Mutating a minibinder against a CopG family protein

The target is a ribbon-helix-helix protein of the CopG family from unclassified Candidatus Bathyarchaeota.

Target sequence: MQKTAERLVVPVRFSRSEIEKIDKTVERLGLKSRSELIREATEKYIQEAGSLKVIEIRDNVSLQEAKAEILAYLRHHKEAETFDIANDLRLDLDLTVRALKELWEEGKVS

Starting sequence of the 72-residue binder: MKKVKNIKNSVEVLIRGKMKSEKSIYKLKKMAYRQAKRLMKKNKKIKDPKEVDVEYEVDKEKGEIRVKLTLK

Here is the predicted structure of the unmutated complex.
């Protein structure tokens, strides 16, 4: 009981309609089993998840906060495009443009 | 038997933000596209991916835009 083999059992429940779709797919692809389909699909999904990035644009950042963050960002990125600043700081693009314009008017960026 | 393998030829970015107008949606699309290009360069080690297929999905209720870039 305590000693596990190389392969583990993960119980998963499917609805009748899901099993019907699985069985049809196994037949169409010429796979050996439901398990083969599930393992292949799981491996594919995990590989694809490594290529997905989720970015959440912050909506609670004031203009003054954005200006401070942009200045700090530019200390490490001597030249940066507005889109890159907005993306890296997860700032709204309009807010980023406004913040950069004010910083430029204040003589703090060029 | 031939298998189609295309898992490593694409990247996907999901961006969430407020969609107050068509202009804000356009700007979020551009931000998502830019980030997807950067991700493609990083993950696929391609310095300048010149030809890509671009797919957008906009969900205004969730405030989400999904972009998928696929190498041609």
């Amino acid at each position: 009981m305590q000693k596990t083999a190389e392969r583990l059992v993960v119980p998963v429940r499917f609805s009748r309609s899901e099993i019907e779709k699985i069985d049809k797919t196994v037949e169409r692809l010429g796979l050996k089993s439901r398990s083969e389909l599930i393992r292949e699909a799981t491996e594919k999904y995990i590989q694809e998840a490594g290529s997905l990035k989720v970015i959440e644009i912050r909506d609670n950042v004031s203009l003054q906060e954005a200006k401070a963050e942009i200045l700090a960002y530019l200390r490490h990125h001597k030249e940066a495009e507005t889109f890159d600043i907005a993306n890296d700081l997860r700032l709204d693009l309009d807010l980023t443009v406004r913040a950069l314009k004010e910083l430029w008017e204040e003589g703090k960026v060029s | 038997m031939k298998k189609v393998k295309n898992i490593k030829n694409s990247v996907e970015v999901l961006i969430r933000g407020k969609m107050k107008s068509e202009k804000s949606i356009y700007k979020l699309k551009k931000m998502a596209y830019r980030q997807a290009k950067r991700l493609m360069k990083k993950n696929k080690k391609i310095k300048d991916p010149k030809e890509v297929d671009v797919e957008y999905e906009v969900d205004k209720e969730k405030g989400e835009i999904r972009v998928k870039l696929t190498l041609k």

Every structure and every change in binding described here comes from prediction, not from measurement.

The first trial assesses E12W/M31S, and its predicted binding is weaker than that of the starting design, which remains the baseline. Binder E12 lies in the first strand, where it forms backbone hydrogen bonds with target S51 and K53 and rests against L52. Binder M31, in the first helix, lies against target F83, A86 and N87. The variant has no reliable modelled pose, so either the bulk of tryptophan or the loss of the methionine surface could be responsible.

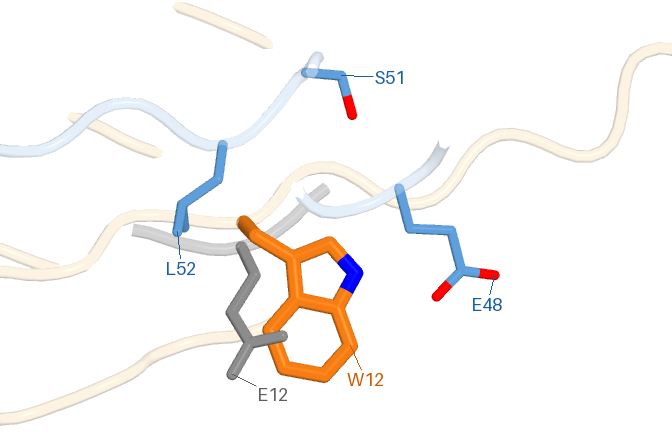
E12W near target E48, S51 and L52, with the old side chain in gray, the new one in orange and target residues in blue. In every panel, a dashed line is a polar contact in that particular model; the description keeps to bonds found in a majority of the models.

When L39M is introduced, predicted binding improves greatly. Leucine at this helix position only grazes target S51 and K53, whereas methionine settles against S51, L52 and K53. Binder R38 also gains close contact with target D84. The longer, unbranched side chain probably reaches a stretch of the target strand that leucine cannot cover. L39M joins the baseline.

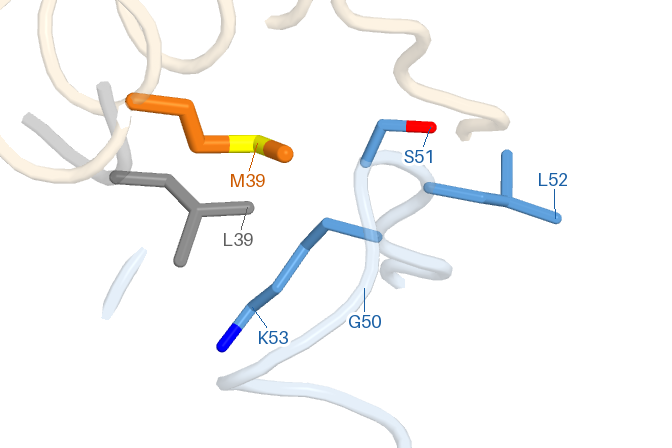
L39M beside target G50, S51, L52 and K53.

R16V/Q35N brings a large loss in predicted affinity. Valine keeps the backbone hydrogen bonds from binder strand position 16 to target I55 and I57, but cannot form arginine's salt bridge with E56. In the helix, N35 still touches target I55 and adds hydrogen bonds to K53 and N87. Elsewhere, binder I15 loses contact with target I57, and binder M31 with target N87. The new hydrogen bonds apparently do not repay these losses, though neither mutation can be blamed individually.

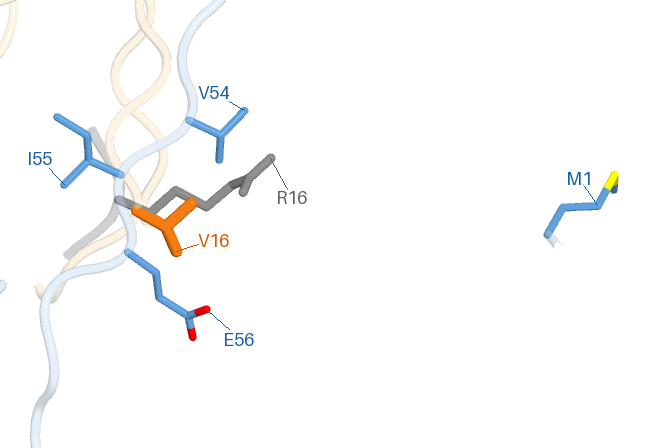
R16V with target V54, I55 and E56.

For V13A, the predicted verdict is much worse binding. Binder V13, in the first strand, only brushes target L52, K53 and I55, and the alanine variant cannot be placed with confidence. Such light contacts do not explain the result. Valine favors strand structure more than alanine does, so it may help hold the binding strand in shape.

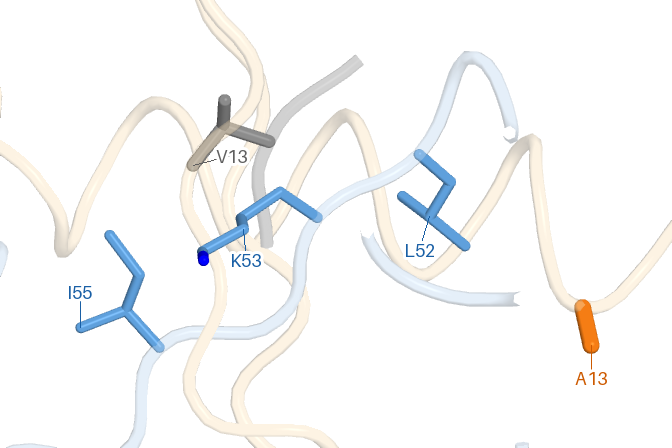
V13A superimposed on the baseline pose, near target L52, K53 and I55.

With I15A/R38P, predicted affinity falls steeply. In the baseline, binder I15 extends from the strand onto target I55 and I57, while binder R38 reaches from the helix to form salt bridges with target D84 and D88. No dependable pose emerges for the variant. Alanine removes hydrophobic surface, and proline both removes a charge and tends to disrupt a helix, so either could account for the loss.

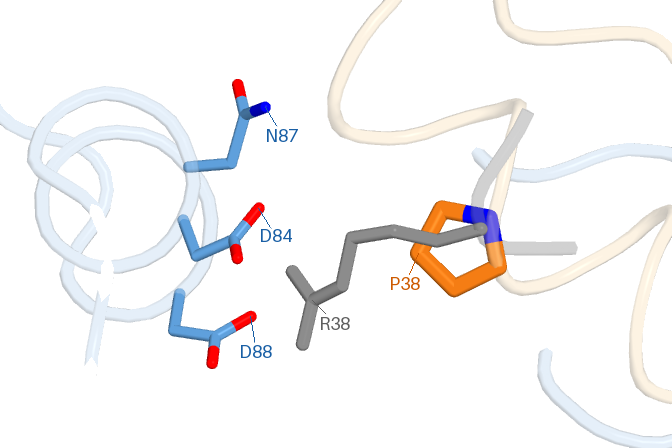
R38P superimposed on the baseline pose, near target D84, N87 and D88.

The next trial assesses E12M/L14I, whose predicted binding is stronger than the baseline's. Both strand positions keep their backbone hydrogen bonds, M12 with target S51 and K53, and I14 with K53 and I55. M12 lies against target L52 as glutamate did, while I14 adds L52 to the V54 contact that leucine made. A more hydrophobic covering for L52 may help, as may isoleucine's preference for strands, but their shares cannot be separated. Both mutations are carried forward.

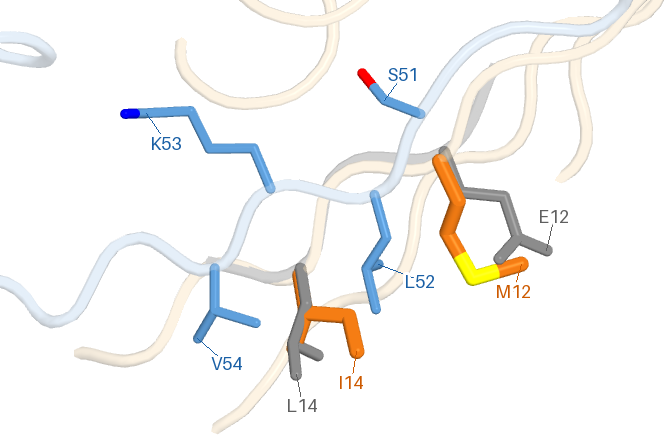
L14I and E12M with target S51, L52, K53 and V54, the two binders superimposed.

When I15R is introduced, predicted binding is severely weakened. The mutation replaces the binder isoleucine that lies on target I55 and I57, and the model finds no convincing pose. A long, charged side chain is probably a poor partner for this hydrophobic patch.

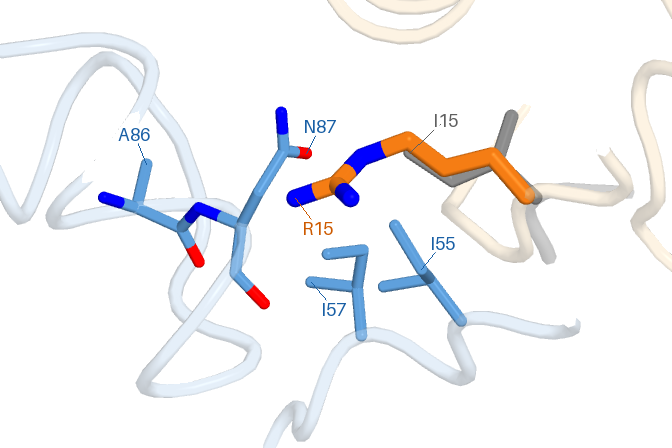
I15R superimposed on the baseline pose, near target I55, I57, A86 and N87.

R38I gives a large drop in predicted affinity. The binder's arginine lies against target D84 and forms salt bridges with D84 and D88, whereas isoleucine makes only glancing contact with D84. Since this mutation is made alone, it is good evidence that the acidic patch favors a long, positively charged partner.

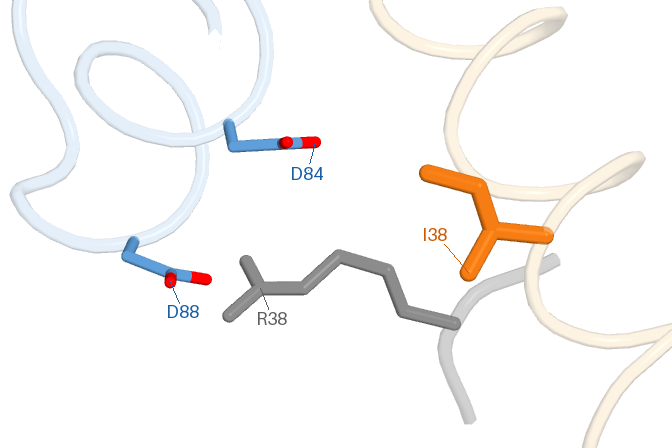
R38I facing target D84 and D88.

For K5F/R34H, the verdict is that predicted binding holds about steady. Binder position 5, in a loop, has no lasting target contact as either residue. In the helix, H34 replaces arginine's salt bridges to target E81 and D84 with hydrogen bonds and stays against F83, while binder Q35 loses contact with target K53. Polar bonding thus seems able to stand in for charge pairing at position 34. The baseline is unchanged.

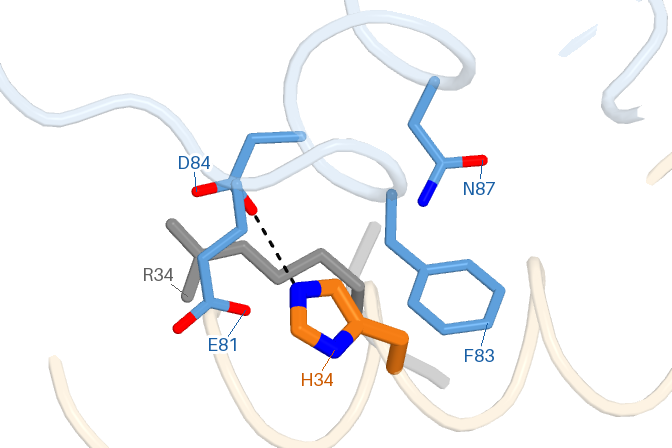
R34H among target E81, F83, D84 and N87.

With M31S/Q35Y, predicted affinity falls sharply. Binder S31 keeps the contact with target F83 and the backbone hydrogen bond to N87, but loses methionine's packing against A86 and N87. Binder Y35 touches target K53 and I55, as glutamine does, and also N87, and the whole pose shifts. Shrinking one helix residue while enlarging its neighbor one turn away may unseat the helix, although this trial cannot apportion the effect.

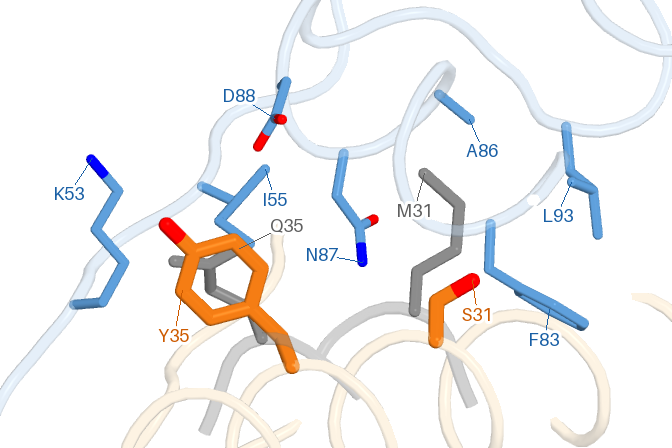
M31S and Q35Y with target K53, I55, F83, A86 and N87.

Q35L is then assessed alone, and its predicted binding is far weaker than the baseline's. Leucine keeps glutamine's contact with target I55 but not with K53, and binder R16 loses its salt bridge to target E56. The K53 contact also disappears with K5F/R34H at no evident cost, so it is an incomplete explanation. Given the poor results of the asparagine and tyrosine variants too, the site may need glutamine's particular combination of length and polarity.

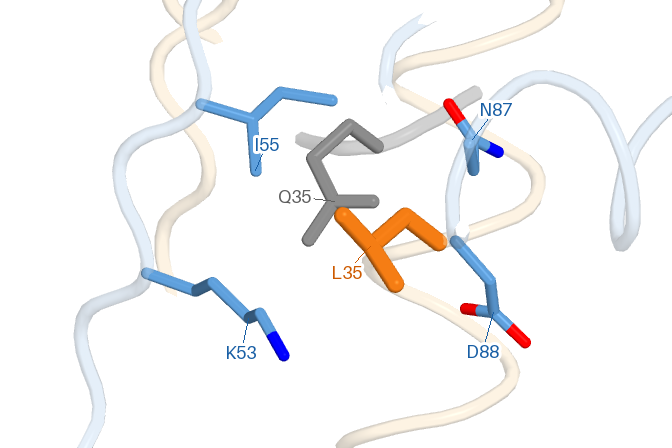
Q35L near target K53, I55, N87 and D88.

When N43K is introduced, predicted binding is left essentially unchanged. The asparagine, in the binder's first helix, skims target G50, and the lysine forms a hydrogen bond to S51. A bond at the rim of an interface competes with water, which may be why it adds nothing evident. The mutation is not kept.

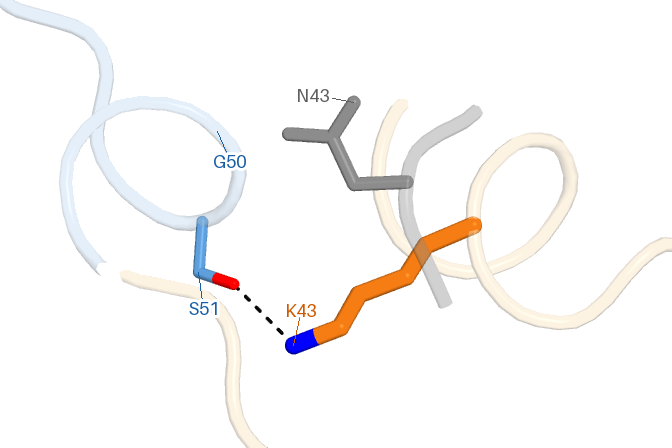
N43K beside target G50 and S51.

I14M/K18Y produces a large loss in predicted affinity. Binder I14 covers target L52 and V54 from the paired strand, and binder K18, in the following loop, forms a salt bridge with target D59. The variant's pose is too uncertain to supply new contacts. Methionine lacks isoleucine's strand-favoring branch and tyrosine lacks lysine's charge, and either change could matter.

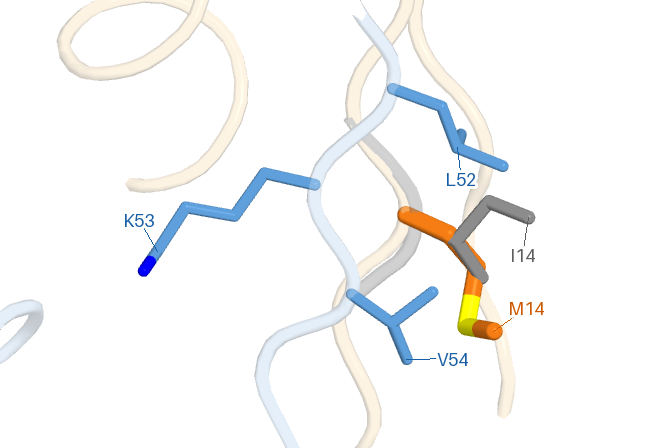
I14M superimposed on the baseline pose, near target L52, K53 and V54.

For I7P, the predicted verdict is little change in binding. Isoleucine in this binder loop scarcely reaches target E48, and proline makes no persistent contact. The position appears to contribute little, and the baseline keeps I7.

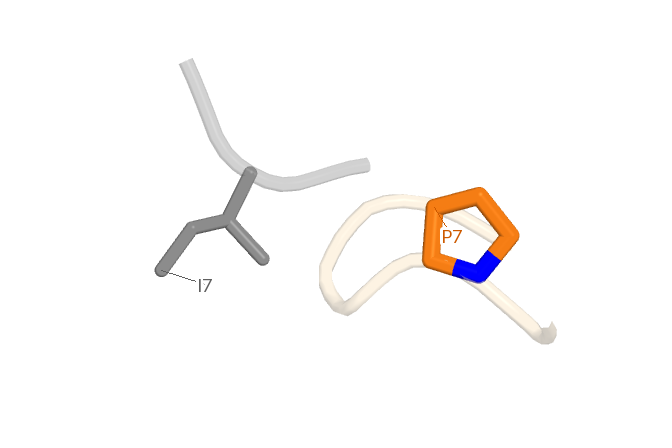
I7P with the two binders superimposed and no target residue close enough to be drawn.

With N9P/R38K, predicted affinity falls. Binder strand position 9 has no stable target contact before or after. K38 keeps the salt bridge to target D84, but loses the one to D88 along with arginine's packing against D84. A new salt bridge appears between binder K3 and target E40. Lysine may be only a partial substitute for arginine, whose broad guanidinium group can span neighboring carboxylates, although proline in the strand could also carry a cost.

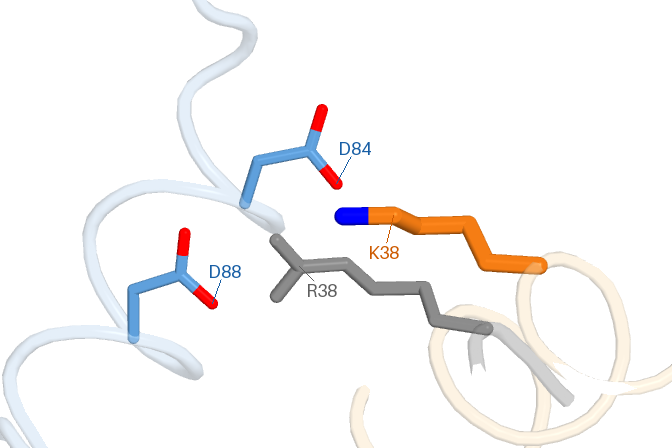
R38K facing target D84 and D88.

The R16V/R38E variant is predicted to bind far more weakly than the baseline. It removes the binder arginines that pair with target E56 and with D84 and D88, and it yields no trustworthy pose. Glutamate facing aspartates should be repelled, in keeping with the other results at position 38, but the part played by R16V remains unresolved.

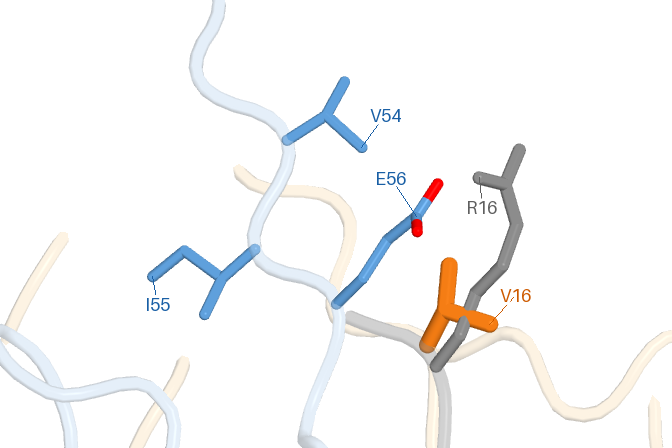
R16V superimposed on the baseline pose, near target V54, I55 and E56.

When I14V is introduced, predicted binding stays about the same. The binder's valine retains the backbone hydrogen bonds to target K53 and I55 but gives up isoleucine's packing on L52 and V54. This suggests that strand pairing, which both branched residues support, matters more here than those side-chain contacts. The baseline keeps I14.

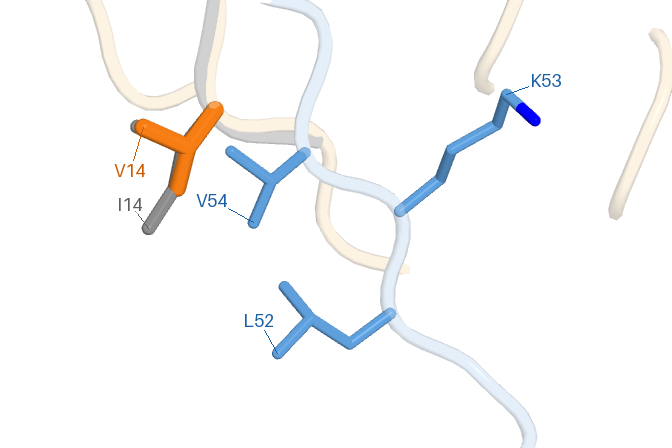
I14V with target L52, K53 and V54, the two binders superimposed.

The best design overall is E12M/L14I/L39M. It has a confidently modelled interface and is predicted to bind far better than the starting design.

Final sequence: MKKVKNIKNSVMVIIRGKMKSEKSIYKLKKMAYRQAKRMMKKNKKIKDPKEVDVEYEVDKEKGEIRVKLTLK

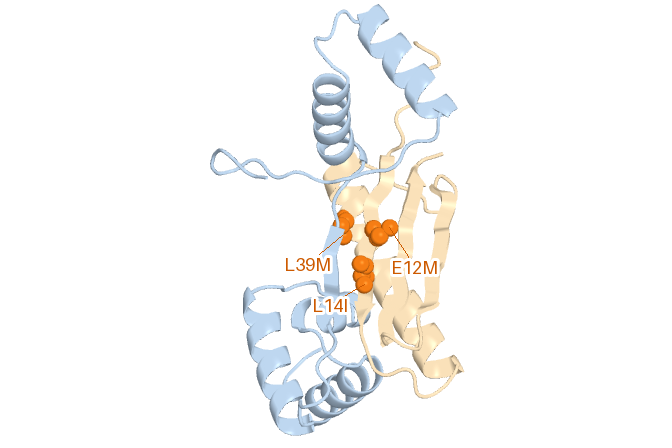
The final complex, with the target in pale blue, the binder in pale orange and the side chains that differ from the start as orange spheres.

For this target, the predictions favor a binder strand that pairs through positions 12, 14 and 16 with the backbone of target S51, K53, I55 and I57. They favor methionine at 12 in combination with isoleucine at 14, where valine does about as well, and support keeping V13 and a hydrophobic I15 against target I55 and I57. Binder R16 and K18 complement target E56 and D59 in the model, though neither is tested alone.

On the binder helix, the predictions favor methionine at 39 to reach target S51 through K53, glutamine at 35 beside I55, and arginine at 38 for D84 and D88. Binder M31 against target F83, A86 and N87 seems worth keeping, on the evidence of paired mutations only, while position 34 appears to accept arginine or histidine. The changes tried at binder positions 5, 7 and 43 offer no predicted advantage. The predictions argue against alanine at 13, arginine on the hydrophobic patch at 15, replacing Q35, and removing the positive charge at 38.